# Side-chain changes in a nanobody designed against RcsF

Target, RcsF from Celerinatantimonas: MKKTLLVRSVLLTATFLLSACSSQDYQVKSNLDPHNIKEYFKTSGVQVMSPHELLTHNYKVIGTIEGDSCQEKSNQPPADIVHARVDILNKAANRHADAVVFAHCISFPADNVCLSSVSCFAKAVKLLDK

Starting nanobody, numbered sequentially along the chain: QVQLVESGGGLVRTGGSLRLSCAASGSTLSYSNVKWYRQAPGLQREWIATIDSSGSTQYASSVEGRFTGSRENEETVYLYLNNLEPEDTAVYYCEVSNERTLKIYWGQGTQVTVSS

In silico complex, binder last:
């Protein structure tokens, strides 16, 4: 009778532990959390304008911003304009710009740091007529 | 809100094939670059393929010749995985970056398991 009770307790405990181990296999890979939401929210305060759009406003130029994309390793994607321009928007937000006007982008050959790289430039402005 | 759903993962034998899909809900992929990454247990996430907004493709050397990306339509991109090996076992993710809005999204991933 004592042996039968111990076996039942051990079986129930083992089943519970197996379920717990399966749950631990879903350990969150933090890079999948909504990092995109933070980037979106951070850049949502800066408007992208064309040069013609900007001419319809009163504005003050606060500077030129360079944004960069660098492929450091072969298991990373090649550098691209979208990521370089997102870098501009983040930098523009940190400088409290109201808008940016994108200018040219330049691709660079490989060097000791980047297997591929792209730099983009933008004019950052404050709007005076808002 | 844009939601990305990867699908098409599963269990397959060595030498088998799978077709993964990356589908946007509530938006279009027309001005978007789609990148595929994978992450094996205990390893860093690695880039494996890009299908840009024009439909042009680039591949990491580890998968070139075996994997093929294509756009199905304005809402779906496929990644065809051929000649799968156990080393291809990983969670596969798509990333979508929109050229117009500059928004970047990630999916939740789809598991691919290749048995010997």
């Amino acid at each position: 009778m004592k042996k039968t009770l111990l076996v039942r307790s051990v079986l129930l405990t083992a089943t519970f532990l197996l379920s717990a181990c399966s749950s631990q296999d879903y350990q969150v890979k933090s890079n999948l959390d909504p990092h995109n939401i933070k980037e979106y929210f951070k850049t949502s305060g800066v408007q992208v304008m064309s040069p013609h759009e900007l001419l319809t406003h009163n504005y003050k130029v606060i500077g030129t911003i360079e944004g960069d994309s660098c492929q450091e390793k072969s298991n990373q994607p090649p550098a691209d304009i979208v990521h370089a321009r997102v870098d501009i928007l983040n930098k523009a937000a940190n400088r409290h710009a109201d808008a940016v006007v994108f200018a040219h982008c330049i691709s660079f050959p490989a060097d000791n740091v980047c297997l591929s790289s792209v730099s983009c430039f933008a004019k950052a402005v404050k709007l005076l007529d808002k | 809100q844009v939601q990305l759903v990867e699908s098409g993962g599963g269990l397959v034998r060595t030498g088998g094939s799978l077709r993964l899909s990356c589908a946007a809900s509530g938006s279009t992929l027309s001005y978007s670059n789609v990148k595929w990454y994978r992450q094996a247990p205990g390893l860093q996430r690695e880039w494996i393929a890009t299908i840009d907004s024009s439909g042009s493709t680039q591949y990491a050397s580890s998968v070139e010749g075996r994997f093929t990306g294509s756009r199905e339509n304005e809402e779906t991109v496929y990644l065809y995985l051929n000649n799968l090996e156990p080393e291809d076992t990983a969670v596969y993710y798509c990333e979508v970056s929109n050229e117009r809005t500059l928004k970047i999204y990630w999916g939740q991933g789809t598991q691919v398991t290749v048995s010997s």

All structures, and all gains, losses and ties in binding, are computed rather than measured.

## Ser97→Arg

Binder Ser97, in CDR3, rests against target Val82. Against the reference (the best design so far, here the starting nanobody), Ser97→Arg likely loses heavily on predicted binding. No reliable pose emerges, perhaps because a long, charged side chain cannot fit beside this hydrophobic residue.

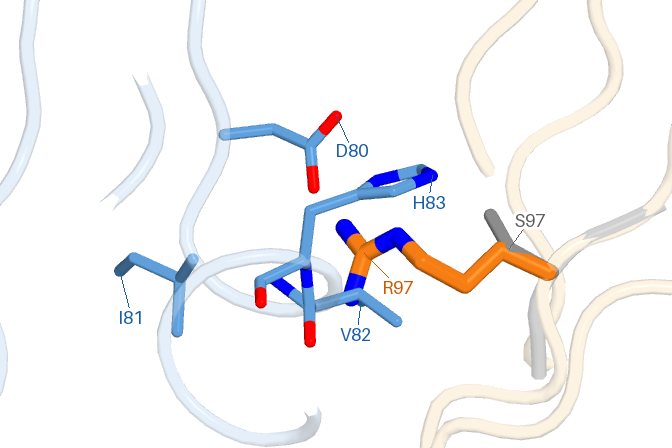
Ser97→Arg overlaid on the reference pose, with the old side chain gray, the new one orange, and target Asp80, Ile81, Val82 and His83 blue. These views use one predicted model apiece and draw its polar contacts as dashes; the text follows the consensus of the predictions, so the two can differ.

## Asn98→Val

Binder Asn98, in CDR3, only grazes target Val82. In a word, the prediction for Asn98→Val is worse. The variant cannot be placed with confidence, and so faint an original contact does not explain the loss.

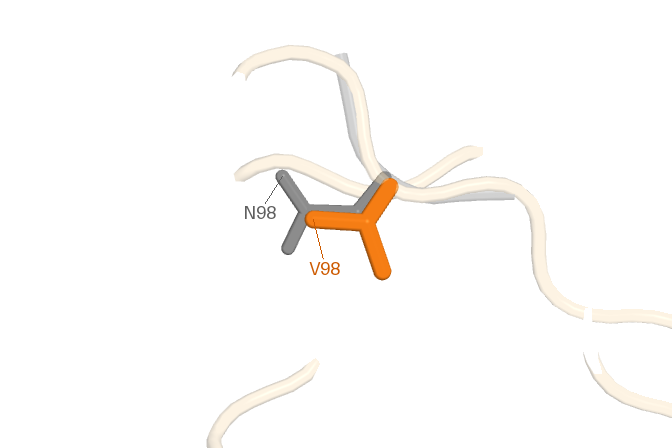
Asn98→Val overlaid on the reference pose, with no target residue close enough to draw.

## Lys35→Leu, Glu95→Ser and Tyr105→Asn

Binder Lys35, in CDR1, lies against target Pro77 and forms a salt bridge with Asp80. In CDR3, Glu95 brushes target His83, while Tyr105 has no steady partner. The binder bearing all three changes is predicted to engage the target far less tightly than the reference. Its placement is uncertain. Removing the salt bridge may contribute, but this variant does not separate the changes.

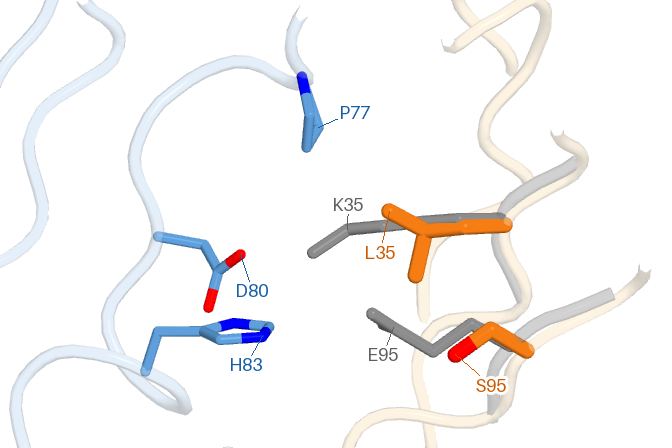
Lys35→Leu and Glu95→Ser overlaid on the reference pose, near target Pro77, Asp80 and His83.

## Ser97→Tyr

This change puts an aromatic ring where the binder's small Ser97 meets target Val82. The net result is much poorer predicted binding. No dependable pose is found. Since arginine and tyrosine differ in chemistry but share bulk, space here is probably limited.

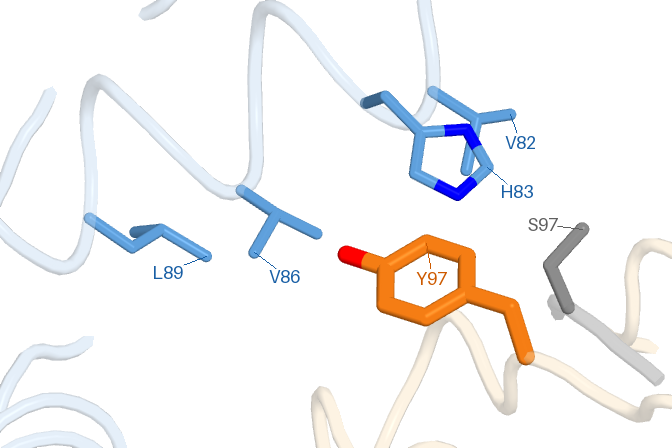
Ser97→Tyr with target Val82, His83, Val86 and Leu89.

## Glu95→Ser

Binder Glu95, in marginal contact with target His83, now changes alone. Given Glu95→Ser, predicted binding drops sharply, and the pose is unresolved. This change could therefore account for the earlier triple variant's loss by itself. The contact seems too light to explain it; the glutamate might instead support the binder's own structure.

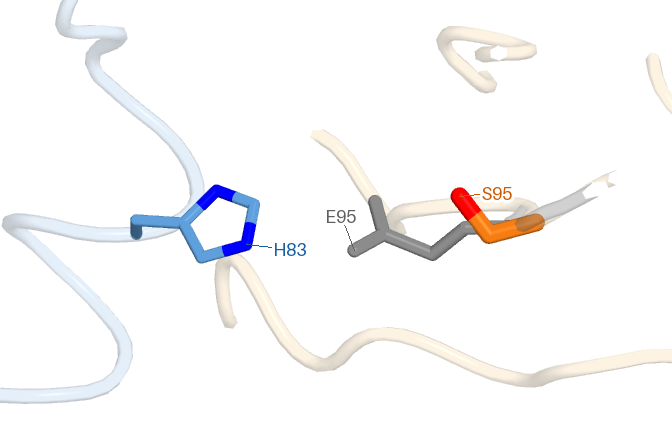
Glu95→Ser overlaid on the reference pose, beside target His83.

## Gln58→Glu

Binder Gln58, in CDR2, sits against target Pro78. Relative to the reference, Gln58→Glu likely loses on predicted binding. The complex has no trustworthy geometry. Glutamate nearly preserves the shape, so the cost plausibly comes from placing a charge against the nonpolar proline ring.

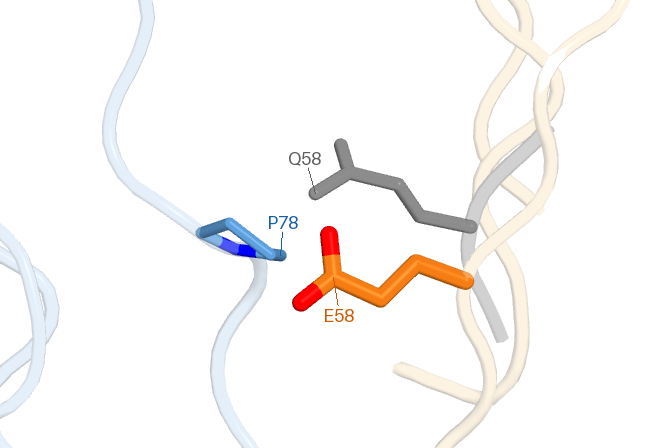
Gln58→Glu beside target Pro78.

## Leu102→Gly

Binder Leu102, in CDR3, nestles among target Val82, Arg85, Leu89 and Phe102. Put briefly, the prediction for Leu102→Gly is far worse. No convincing pose remains. Removing the side chain probably leaves this largely hydrophobic patch uncovered and may also loosen the loop.

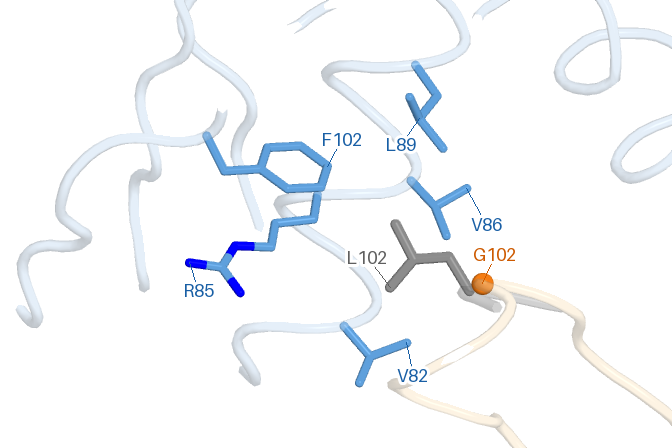
Leu102→Gly overlaid on the reference pose, with target Val82, Arg85, Val86, Leu89 and Phe102.

## Tyr105→Trp

Binder Tyr105, in CDR3, makes no persistent target contact. The binder bearing Tyr105→Trp is expected to engage the target about as tightly as the reference. The pose shifts, but tryptophan also finds no lasting partner, which may explain the tie.

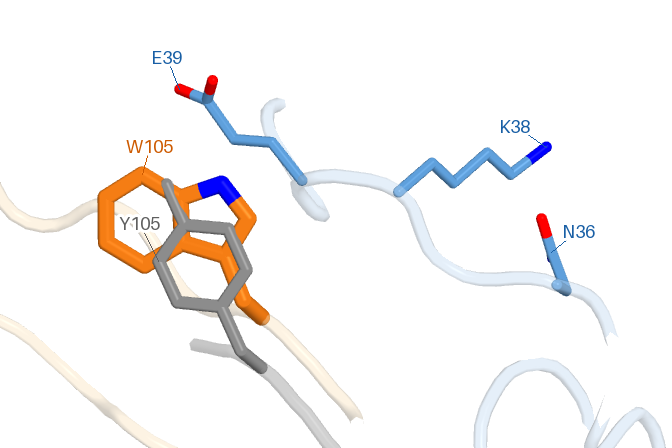
Tyr105→Trp with target Asn36, Lys38 and Glu39.

## Glu99→Asp

Binder Glu99, in CDR3, leans on target Val82. On balance, Glu99→Asp leaves predicted binding essentially unaffected. In a shifted pose, the shorter aspartate only skims Val82, suggesting that this particular contact contributes little.

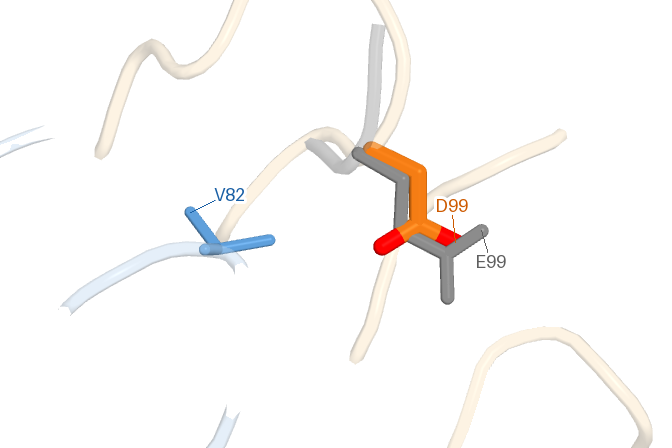
Glu99→Asp beside target Val82.

## Asn98→Gly

This change removes the side chain of binder Asn98, which scarcely reaches target Val82. Given Asn98→Gly, computed binding stays about level. The pose moves and the contact remains faint. Since glycine is tolerated and β-branched valine is not, backbone freedom may matter more here than packing.

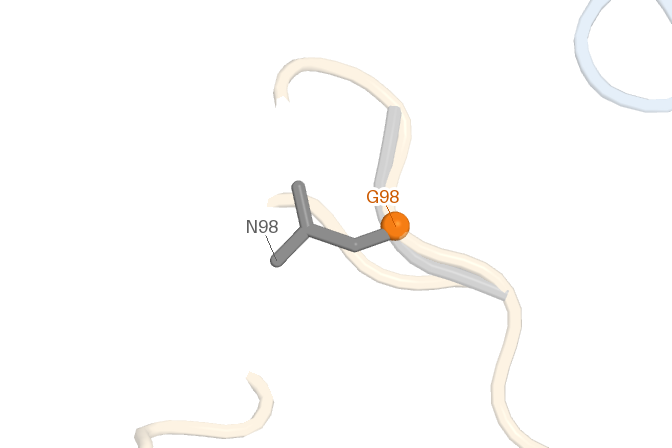
Asn98→Gly with the old binder overlaid on the new pose and no target residue close enough to draw.

## Asn33→Tyr

Binder Asn33, in CDR1, makes only glancing contact with target Val82. Against the reference, still the starting nanobody, Asn33→Tyr likely wins on predicted binding.

Tyrosine lies against target Asp80 and Val82 and hydrogen-bonds to the backbone of Ile81. Its reach probably lets it fill space that asparagine leaves open while also satisfying a polar group. As the pose adjusts, binder Leu102 picks up target Val86, and binder Ile104 eases away from target His83. The change is carried forward.

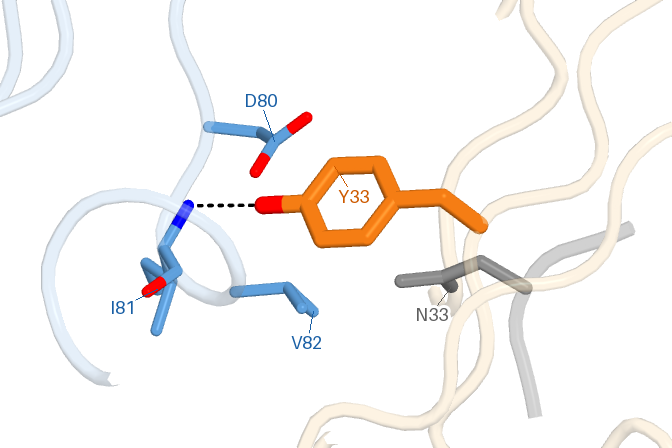
Asn33→Tyr with target Asp80, Ile81 and Val82.

## Leu102→Met

Binder Leu102 now contacts target Val82, Arg85, Val86, Leu89 and Phe102. In a word, the prediction for Leu102→Met is worse than for the new reference. Methionine keeps these partners except Val86, but the pose shifts and binder Tyr33 loses its hydrogen bond to target Ile81. The flexible, unbranched chain may seat the loop less precisely.

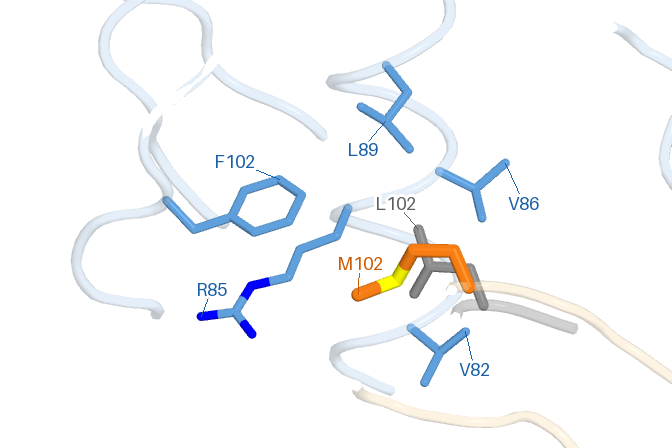
Leu102→Met among target Val82, Arg85, Val86, Leu89 and Phe102.

## Gln58→Leu, Leu102→Tyr and Ile104→Arg

Binder Gln58 meets target Pro78, while in CDR3 Leu102 covers the hydrophobic patch and Ile104 grazes target His83. The binder bearing these changes is predicted to hold the target far less tightly than the reference. It has no reliable pose. Crowding by tyrosine, or repulsion between the new arginine and target Arg85, is conceivable, but no single change can be blamed.

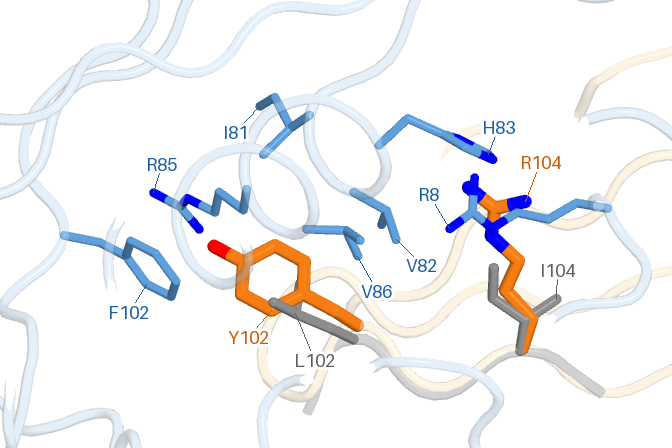
Leu102→Tyr and Ile104→Arg overlaid on the reference pose, with target residues including Val82, His83, Arg85 and Phe102.

## Lys103→Trp

In the reference, binder Lys103 of CDR3 forms a salt bridge with target Glu39. The net result of Lys103→Trp is improved predicted binding. The pose shifts, and tryptophan rests against target Lys38. Packing by the broad ring may be worth more than an ion pair that competes with water. The change joins Tyr33 in the reference.

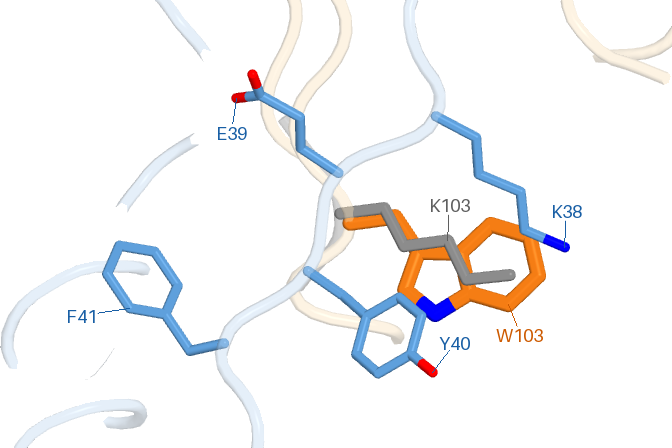
Lys103→Trp with target Lys38, Glu39, Tyr40 and Phe41.

## Thr28→Ser, Gln58→Met and Tyr105→Arg

Binder Thr28, in CDR1, has no steady target contact. Binder Gln58 adjoins target Pro78, and binder Tyr105 now brushes target Ile37, Lys38 and Glu39. Given these three changes, predicted binding rises greatly.

Ser28 still lacks a partner, Met58 keeps the contact with target Pro78, and Arg105 just reaches target Pro34. Elsewhere in the shifted pose, the binder's framework residues Arg45 and Tyr93 gain contact with target Leu32, and binder Arg100 forms a backbone hydrogen bond to target Lys38. Binder Leu102 releases target Val86 and Leu89. The benefit may come from this reseating, though no individual change can be credited. All three are carried forward.

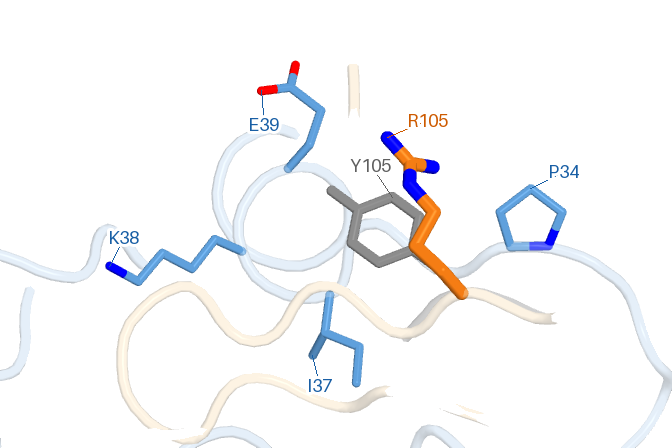
Tyr105→Arg with target Pro34, Ile37, Lys38 and Glu39.

## Tyr33→Leu

Binder Tyr33 spans target Asp80, Ile81 and Val82 and hydrogen-bonds to the Ile81 backbone. Against the updated reference, Tyr33→Leu likely loses by a wide margin on predicted binding. Leucine retains only the contact with Asp80. Like the original asparagine, it apparently lacks the reach of a ring tipped with a hydroxyl.

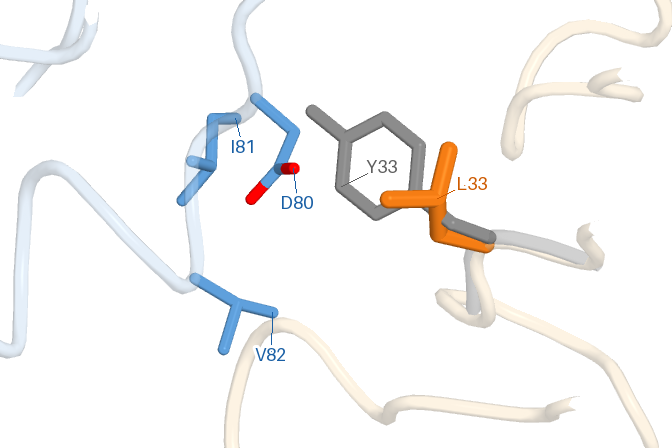
Tyr33→Leu with target Asp80, Ile81 and Val82.

## Trp103→Asp

Binder Trp103 now lies along target His35 and Asn36. In short, the prediction for Trp103→Asp is far worse. Aspartate barely reaches target Lys38, and the pose shifts. Binder Arg45 and Tyr93 leave target Leu32, and binder Arg100 loses its hydrogen bond, although binder Leu102 regains target Val86 and Leu89. This reversal of the earlier reseating suggests that the large ring helps hold that arrangement.

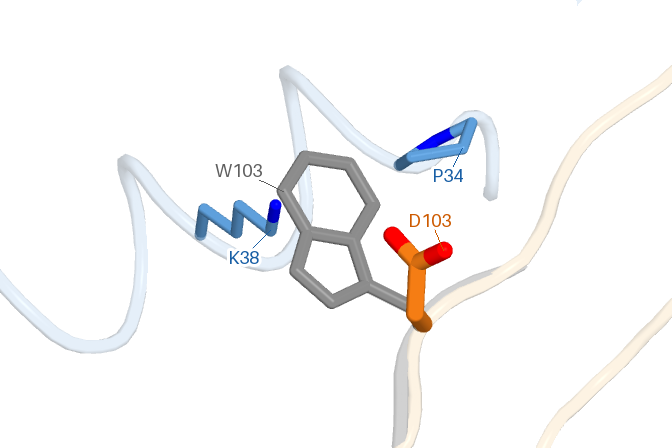
Trp103→Asp with the old binder overlaid on the new pose, near target Pro34 and Lys38.

## Leu102→Ile

Binder Leu102 contacts target Ile37, Lys38, Val82, Arg85 and Phe102, and its backbone hydrogen-bonds to that of Ile37. The binder bearing Leu102→Ile is modelled to engage the target much less tightly than the reference.

Isoleucine keeps only Arg85 and Phe102. Binder Ile104 gains target Val82 but loses its backbone pairing with target His35. The bond from binder Arg100 to target Lys38 also disappears, as does the contact of binder Trp106 with target Leu32. Moving the branch nearer the backbone probably disturbs the neighbouring stretch of CDR3.

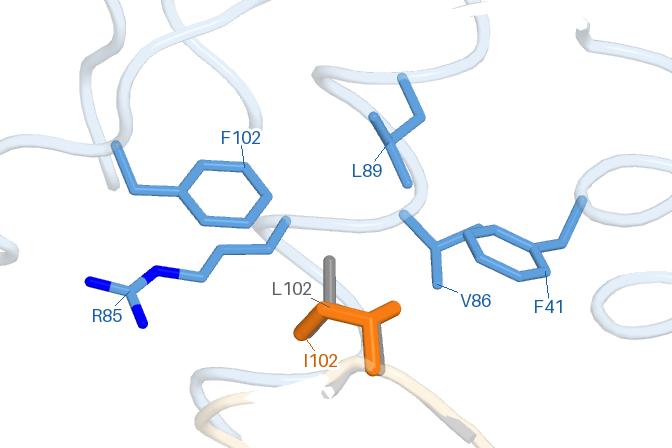
Leu102→Ile with the old binder overlaid on the new pose, near target Phe41, Arg85, Val86, Leu89 and Phe102.

## The design with Thr28→Ser, Asn33→Tyr, Gln58→Met, Lys103→Trp and Tyr105→Arg

The best design overall carries these five changes. Its interface is modelled with confidence, and its predicted binding far exceeds that of the starting nanobody.

Final sequence: QVQLVESGGGLVRTGGSLRLSCAASGSSLSYSYVKWYRQAPGLQREWIATIDSSGSTMYASSVEGRFTGSRENEETVYLYLNNLEPEDTAVYYCEVSNERTLWIRWGQGTQVTVSS

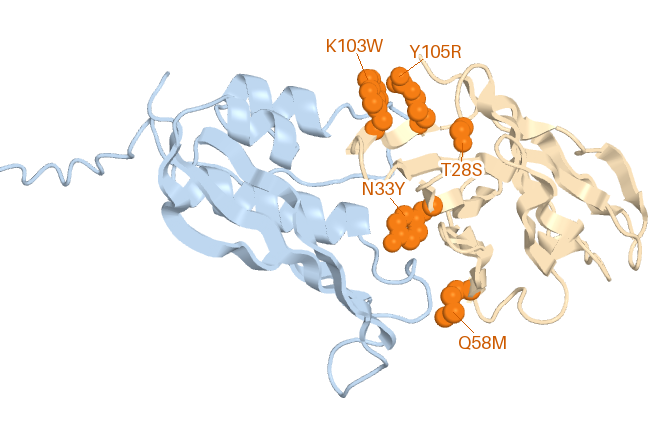
The whole final complex, with the target pale blue, the binder pale orange and side chains that differ from the start as orange spheres.

The predictions favor a binder that engages two stretches of RcsF. Along target Asn75 to Arg85, binder position 33 does best with tyrosine, which offers both packing and a hydrogen bond. Position 97 suits a small side chain, and position 58 appears to prefer an uncharged one. Binder Lys35 pairs with target Asp80, and framework Trp47 covers target Asn75 to Pro78, although neither is tested alone.

Along target Ser30 to Lys38, the favored pose combines CDR3 backbone hydrogen bonds, framework contacts and a large aromatic side chain at binder position 103. Binder Leu102 bridges the two stretches, and its shape appears to matter as well as its hydrophobicity.

In the binder, the predictions argue against bulk at 97, valine at 98, glutamate at 58, leucine at 33, aspartate at 103, and glycine, methionine or isoleucine at 102. They also favor keeping Glu95, despite how little of the target it touches.